The surface that the binder covered on the conjugative transfer protein MobI(A/C), from an unclassified Haliea, was a stretch of beta strands and a connecting loop. It combined positively charged arginines and lysines with tyrosines and valines. The binder was a minibinder of 72 residues.

Target sequence: MTIHDKDPWYQSFRDLIAVEVSALREQTQSQVNYFWQQHHETHATRPYDEWGRLGLRLRDRSVVFGIEWYLNSYYGPRKKRVVVSKAVTLAADRSAKLAEVTSKLKAWELELTQSLEPQFTIVRRQLDEFVKMNLRAQIYVQRKQKLRSTNG

Starting binder sequence: GPTAEEVARAALAAVDSGEIPPEYREEILSFAREAASATVERDSSGGYRLTAPDGRTLFVSDEFVEELRRRQ

A model of the two together, with the target as the first chain:
């Protein structure tokens, strides 16, 4: 619990952000579900060597959530294997650096990913604005509380 | 069950034995370095899955973990 959590104005502000973030999360979760549905349907109809390597998930954070692509690499035989996943990093414009993994993706996987990522970039930018707003609100509360604790 | 450090060390042993290409050594070593912040879960396919704080995962089958434990 931080010093801001007891301020009534800040709690109201956080409630407003939470409503917006929850709506974005619900919409994004539907797109994540769509990705996995396509992924599973493709695997059901294709040979094992054509299976996709890319994964997609939402990661909850304190104010917002993250939208992450990750690449799976398989080593060893099926019964004695290691699988390493590596997150796809983000560019300064908040788009995922998918070019770094394109050579490892199947054509169907690349098409699916390219159809979804522009929307995720937009959502990431909106979430960044909520993070910035929250930081400003915290600074305001800290300054307000310091003024009230002084006798001057 | 095994600690995140044990699972990561089992994967490192697999690199050292030649079962995993050596170019992956640094990636797997990073899991060992972050083991205190990682979670480990049992996977129904017969192994353990580490999740790093940044969301990367490392799956290691039972056979590698058992081999590591036998040598300790």
């Amino acid at each position: 619990m931080t010093i801001h959590d007891k301020d009534p104005w800040y709690q109201s502000f956080r409630d407003l952000i939470a409503v917006e973030v929850s709506a974005l999360r619900e919409q994004t979760q539907s797109q994540v579900n769509y990705f996995w549905q396509q992924h599973h349907e493709t695997h059901a109809t294709r040979p094992y060597d054509e299976w996709g390597r890319l994964g997609l998930r939402l990661r909850d954070r304190s104010v917002v959530f993250g939208i992450e692509w990750y690449l799976n690499s398989y080593y060893g035989p099926r019964k004695k294997r290691v699988v390493v996943s590596k997150a796809v990093t983000l560019a300064a414009d908040r788009s995922a650096k998918l070019a770094e993994v394109t050579s490892k993706l199947k054509a169907w996987e690349l098409e699916l990913t390219q159809s979804l990522e522009p929307q995720f970039t937009i959502v990431r930018r909106q979430l960044d604005e909520f993070v910035k707003m929250n930081l400003r609100a915290q600074i305001y509360v800290q300054r307000k509380q310091k003024l009230r604790s002084t006798n001057g | 069950g095994p600690t995140a450090e044990e699972v990561a060390r089992a994967a490192l042993a697999a690199v050292d034995s030649g079962e995993i290409p050596p170019e992956y050594r640094e990636e797997i070593l990073s899991f060992a370095r972050e083991a205190a912040s990682a979670t480990v879960e049992r996977d129904s396919s017969g192994g353990y899955r580490l999740t790093a704080p940044d969301g990367r995962t490392l799956f290691v089958s039972d056979e590698f973990v058992e081999e590591l434990r036998r040598r300790q």

All structures and outcomes described here were computed, with each design judged at its predicted interface, and none was measured. Residues belong to the binder unless marked as the target's.

At the start, the binder's third strand paired with a target strand, the backbones of T57, F59 and S61 hydrogen-bonding to target S85, V83 and R81. Nearby, I20, P21 and Y24 gathered around target Y75, while the third helix lay against target K80. This design served as the initial running best.

Design 1 made the edits I20P and V60F, which were predicted to be strongly unfavorable for binding. Loop residue I20 had rested on target Y75 and V82, and V60, in the third strand, had met the same valine. The variant could not be placed reliably on the target, leaving its new contacts unknown. Proline may have distorted the loop, or phenylalanine may have crowded the space beside that valine.

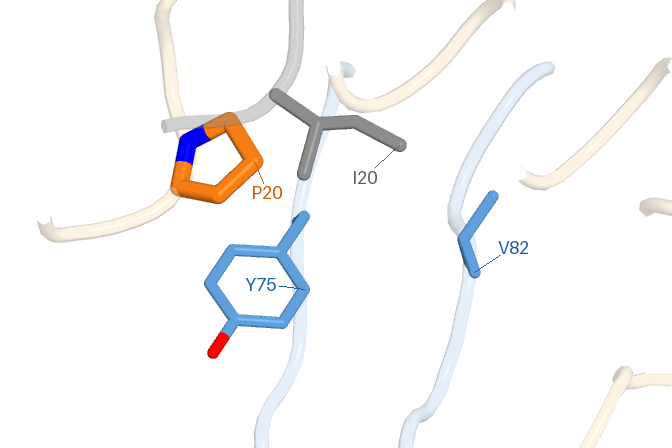
The I20P edit near target Y75 and V82, with the old side chain gray, the new one orange and target residues blue. In every panel, a dashed line is a polar contact in that particular model; the description keeps to bonds found in a majority of the models.

In design 2, the F59W and E63A changes hurt predicted binding. F59 had lain across target R81 and V83 in the middle of the paired strand, and E63, in the third helix, had touched target K80. No dependable model of the complex emerged. Tryptophan might have fitted poorly, and alanine offered less surface to the lysine, but the two effects could not be separated.

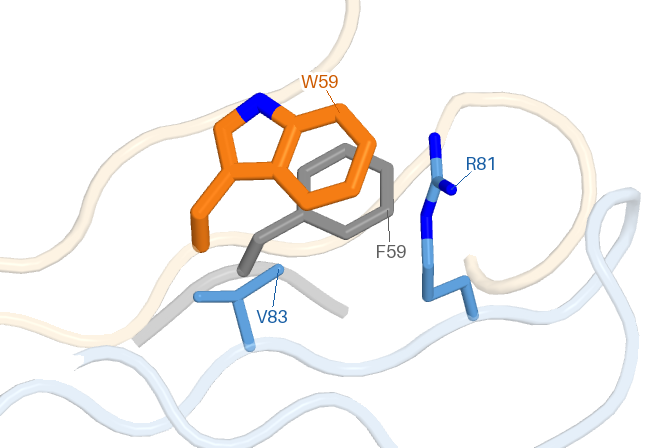
The F59W edit with target R81 and V83.

After P21R and F59R, design 3 was expected to lose affinity relative to the running best. Loop residue P21 had leaned on target Y75, and F59 had supplied a flat, nonpolar face to target R81 and V83. The binding arrangement became uncertain. Both edits brought positive charge toward an already positive surface, so repulsion was a plausible cause.

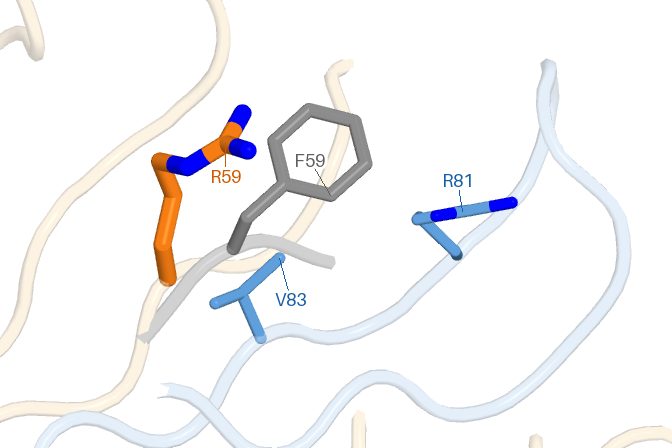
The F59R edit beside target R81 and V83.

Design 4 combined E63Y and F64W, and the prediction was a large improvement. In the third helix, Y63 kept the contact with target K80. F64 had touched target K80, R81 and V82, whereas W64 concentrated on the lysine, lying against it and hydrogen-bonding to its backbone. Tryptophan has a ring NH that phenylalanine lacks, and aromatic rings suit the long hydrocarbon stem of lysine.

Elsewhere, S61 gained a hydrogen bond to the backbone of target K79, and E19 met target G76. The gain came even though E19 and E67 lost their salt bridges to target K80 and V60 drew away from target V82. Both edits were carried forward in the new running best.

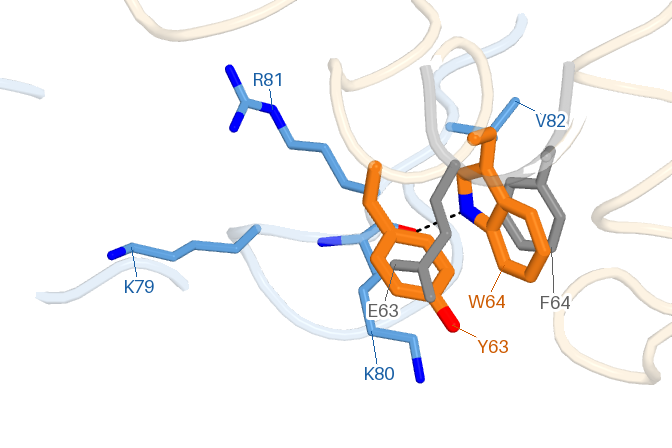
The F64W and E63Y edits with target K79, K80, R81 and V82.

Design 5 introduced D54V and S61A, which were computed to be neutral for binding. Loop position 54 bonded to target R59 through its backbone, and valine preserved that bond. A61 gave up the serine's hydrogen bonds to the backbone of target K79 and R81, but maintained the strand pairing and nestled against target K80 and R81. The hydroxyl therefore appeared dispensable. The running best was unchanged.

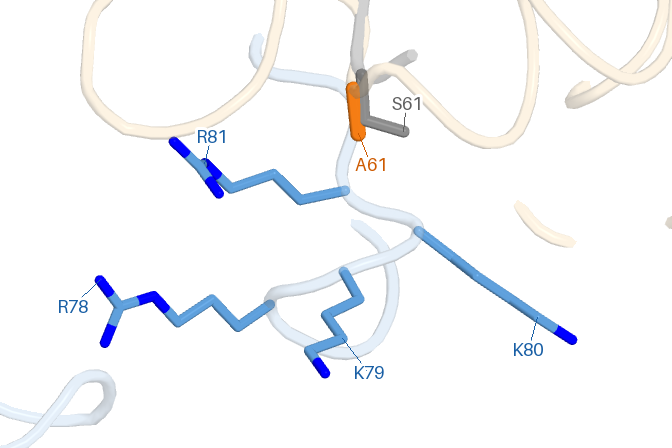
The S61A edit alongside target residues R78 through R81.

The I20F and E27A changes of design 6 badly hurt predicted binding. F20 still contacted target Y75 and V82, while shortening E27, in the second helix, removed most of its contact with target V84. Y24 lost its hydrogen bond to target Y75 and picked up a contact with target S73, and E19 left target G76 for a salt bridge with target K80. The larger ring may have disturbed its neighbors, although the alanine could also have contributed.

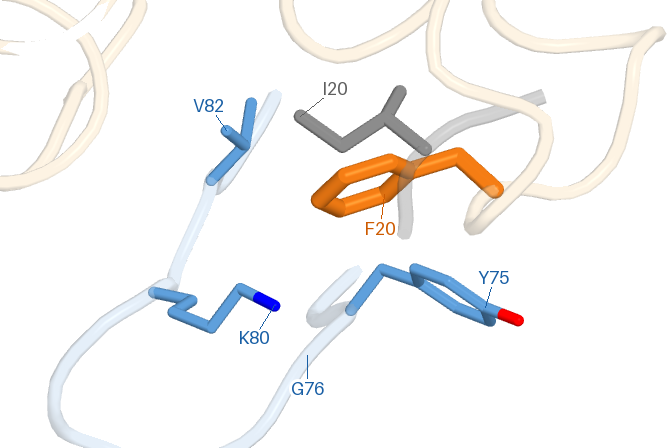
The I20F edit with target Y75, G76, K80 and V82.

With A14I and T57W, design 7 showed a large loss in predicted affinity relative to the running best. A14, in the first helix, had only grazed target V82, while T57 had bonded to target S85 through both backbone and side chain. The model no longer settled on a clear complex. Added bulk could have disrupted either the helix's packing or the strand pairing.

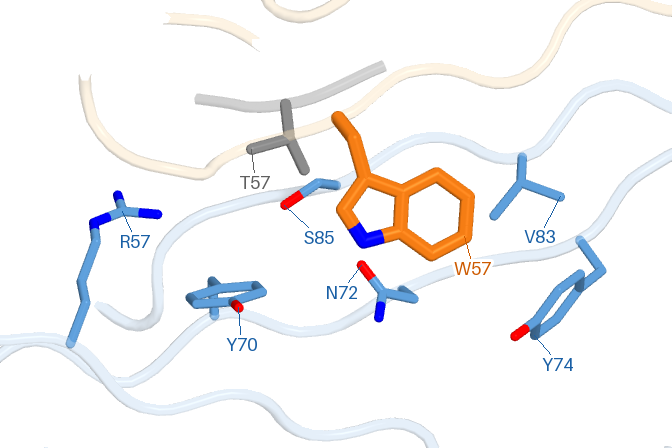
The T57W edit among target R57, Y70, N72, Y74, V83 and S85.

Design 8, carrying L58K and F59I, amounted to a major predicted setback. L58 had sat in the third strand at the fringe of target V82, V83 and V84, and F59 had covered target R81 and V83. No trustworthy placement was found. Lysine put a charge near nonpolar side chains and isoleucine removed the flat ring, either of which might have unsettled the strand.

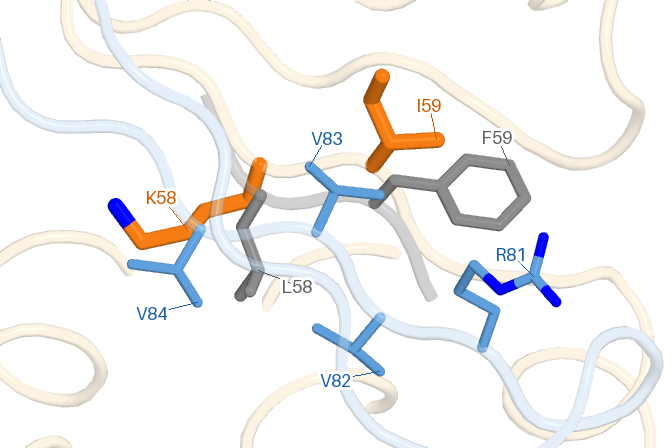
The F59I and L58K edits opposite target residues R81 through V84.

In design 9, L58N and Y63D were strongly unfavorable for predicted binding. Asparagine replaced the leucine near the target's valines, and aspartate removed the ring that had rested on target K80. Although its charge complemented that lysine, the complex could not be modelled with confidence. L58 had made little direct contact, so any importance it had may have lain in supporting the binder's own fold.

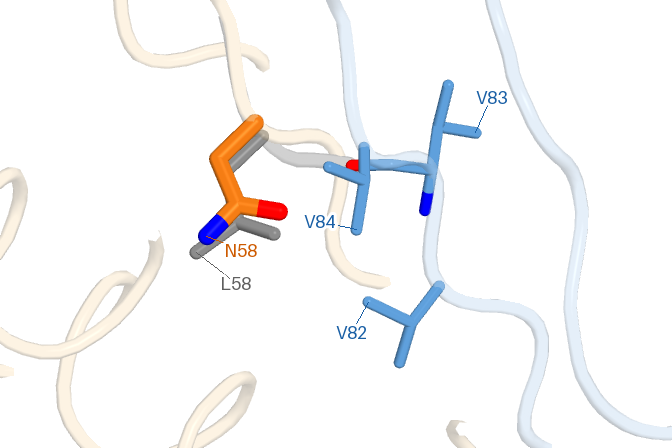
The L58N edit near target V82, V83 and V84.

Design 10 made the A38V and G46D changes, which helped predicted binding. Loop position 38 had no persistent contact with the target before or after. In the second strand, D46 formed a salt bridge with target R81 where glycine had offered nothing, and the hydrogen bond from S45 to that arginine disappeared. Y24 also gained a contact with target V84. The charge pairing was the likelier explanation, though it was not tested alone. Both edits entered the running best.

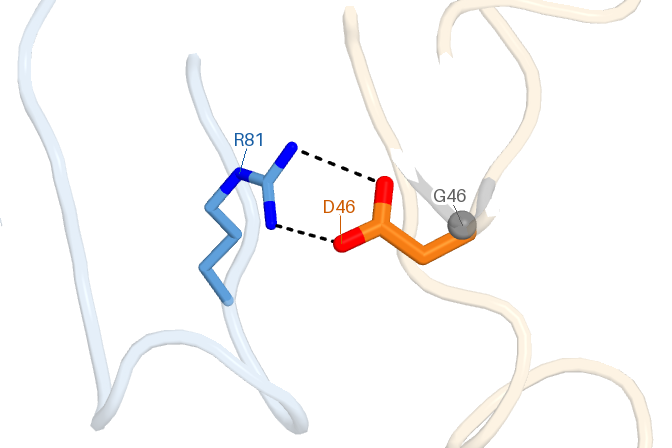
The G46D edit with target R81.

After D46Y and D54E, design 11 was expected to have far lower affinity than the running best. Y46 lost the salt bridge with target R81 and found no lasting contact in its place, whereas E54 retained the backbone bond to target R59. This supported the value of an acid at position 46, without excluding a cost from the longer side chain at 54.

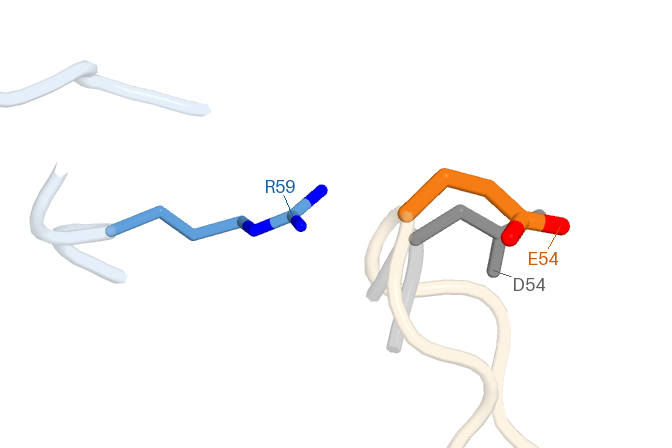
The D54E edit beside target R59.

For design 12, E19L and D54K added up to a neutral change in the prediction. Loop residue E19 had by then only skirted target Y75, G76 and P77, and leucine settled against the first two. K54 lost the backbone bond to target R59, and T57 lost one of its bonds to target S85. The new packing may have offset these losses, or none may have mattered much. Neither edit was kept.

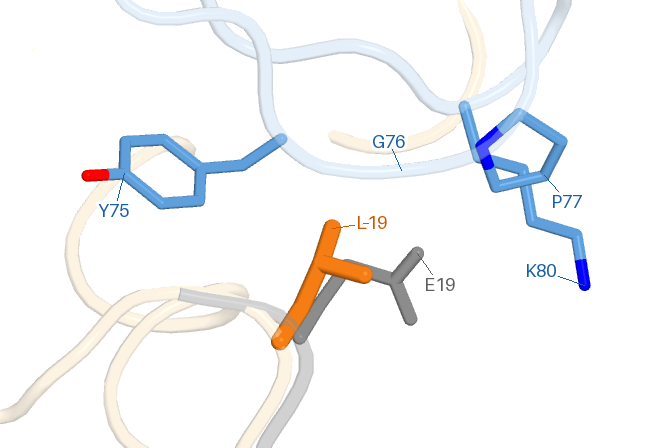
The E19L edit with target Y75, G76, P77 and K80.

Design 13 introduced Y24N and T57Q, a pair predicted to be neutral for binding. In the second helix, N24 still touched and hydrogen-bonded to target Y75, but no longer reached target V84. Q57 preserved the backbone pairing with target S85 while losing the threonine's other bonds to it. Those extra contacts seemed to contribute little, and the running best stood.

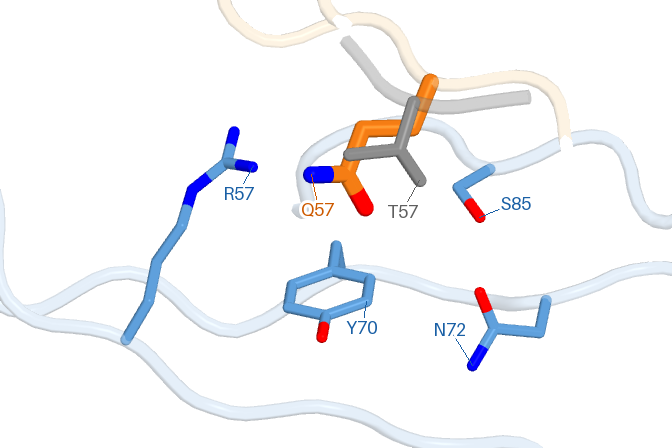
The T57Q edit with target R57, Y70, N72 and S85.

The I20V and T57M changes in design 14 helped modelled binding. The smaller V20 maintained the contacts with target Y75 and V82. M57 kept the strand pairing and traded the threonine's additional hydrogen bonds for packing against target R57, Y70 and S85. A flexible, nonpolar chain plausibly suited this patch better than polar glutamine or rigid, bulky tryptophan, although V20 may have shared the credit. This design became the running best.

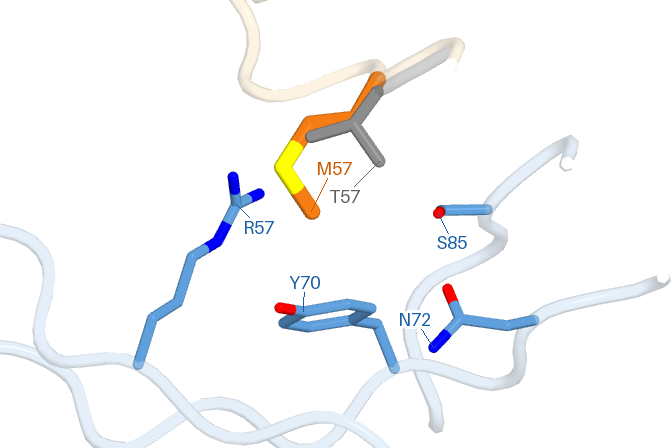
The T57M edit among target R57, Y70, N72 and S85.

With D54E and W64F, design 15 lost predicted affinity relative to the running best. E54 again kept the backbone bond to target R59. F64 regained its contacts with target R81 and V82, and E19 its salt bridge with target K80, but the hydrogen bond from position 64 to that lysine's backbone was gone. This suggested that the tryptophan mattered, though D54E had now appeared in two weaker designs and could not be cleared.

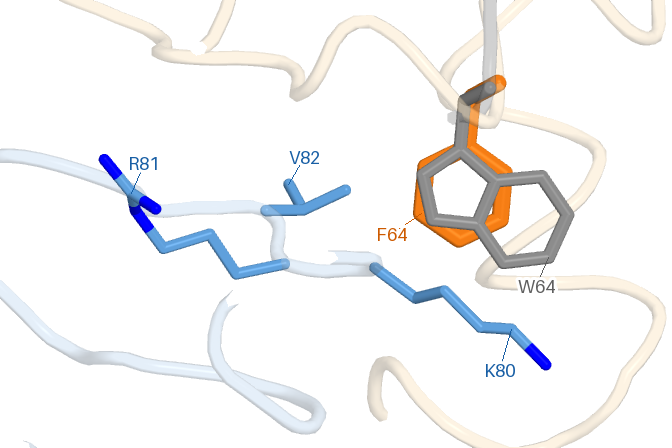
The W64F edit with target K80, R81 and V82.

Design 16 paired P21I with S61D, and the computed result was a setback. I21 still rested on target Y75. D61 kept the strand pairing and formed a salt bridge with target R81, as E19 did with target K80. However, the serine's side-chain hydrogen bonds vanished, along with the bond from D54 to target R59. Since alanine had been tolerated at 61, the missing hydroxyl was an insufficient explanation. A charge near the target's backbone, or a loop loosened without its proline, might have been responsible.

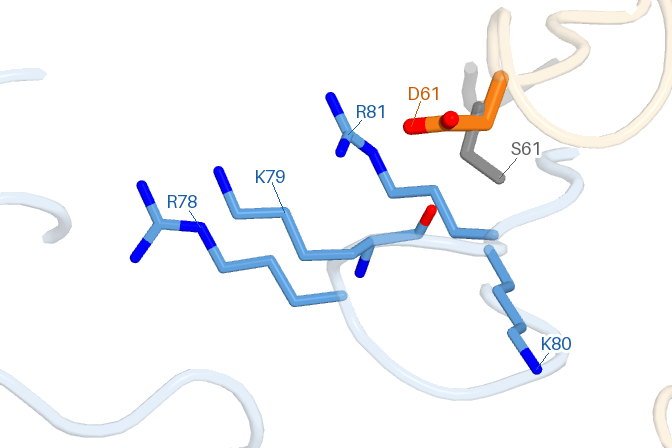
The S61D edit alongside target residues R78 through R81.

In design 17, E19Q and V60P were predicted to be strongly unfavorable for binding. E19 had been marginal to the target's loop, V60 had only brushed target R81, and the variant gave no reliable complex. Proline was the more suspect edit, since leucine had been tolerated at 19 and proline lacks the backbone NH that helps hold a strand in its sheet.

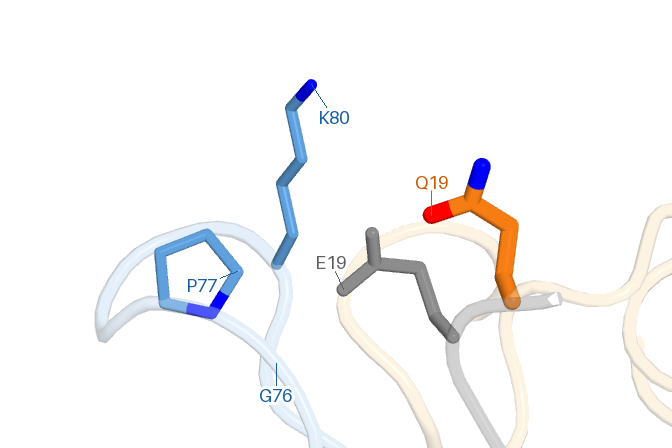
The E19Q edit near target G76, P77 and K80, with the variant laid onto the earlier design's pose.

The best design overall was design 14, which carried I20V, A38V, G46D, T57M, E63Y and F64W. Its interface was modelled with confidence, and it was predicted to bind far better than the starting design.

Final binder sequence: GPTAEEVARAALAAVDSGEVPPEYREEILSFAREAASVTVERDSSDGYRLTAPDGRMLFVSDYWVEELRRRQ

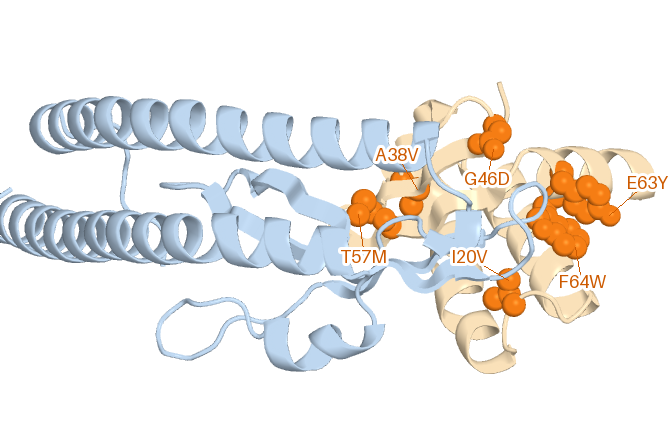
The whole final complex, with the target pale blue, the binder pale orange and the side chains that differ from the start as orange spheres.

For this target, the predictions favored an intact strand paired with target R81, V83 and S85, carrying a flexible nonpolar residue at 57, leucine at 58, phenylalanine at 59, valine at 60 and a small uncharged residue at 61. They also favored aromatic rings at 63 and 64 against target K80, including a tryptophan able to bond to its backbone, and an acid at 46 facing target R81. Around target Y75, the preferred arrangement was a modest aliphatic side chain at 20, proline at 21 and a hydrogen-bonding residue at 24.

Designs fared poorly in the predictions when they contained proline or phenylalanine at 20 or 60, polar residues at 58, tryptophan at 57 or replacements for F59, although every such edit had a partner that might have shared the blame. Extra salt bridges did not guarantee a gain on this positive surface, where the predictions appeared to reward charge only in the right position, alongside close packing and undisturbed backbone pairing.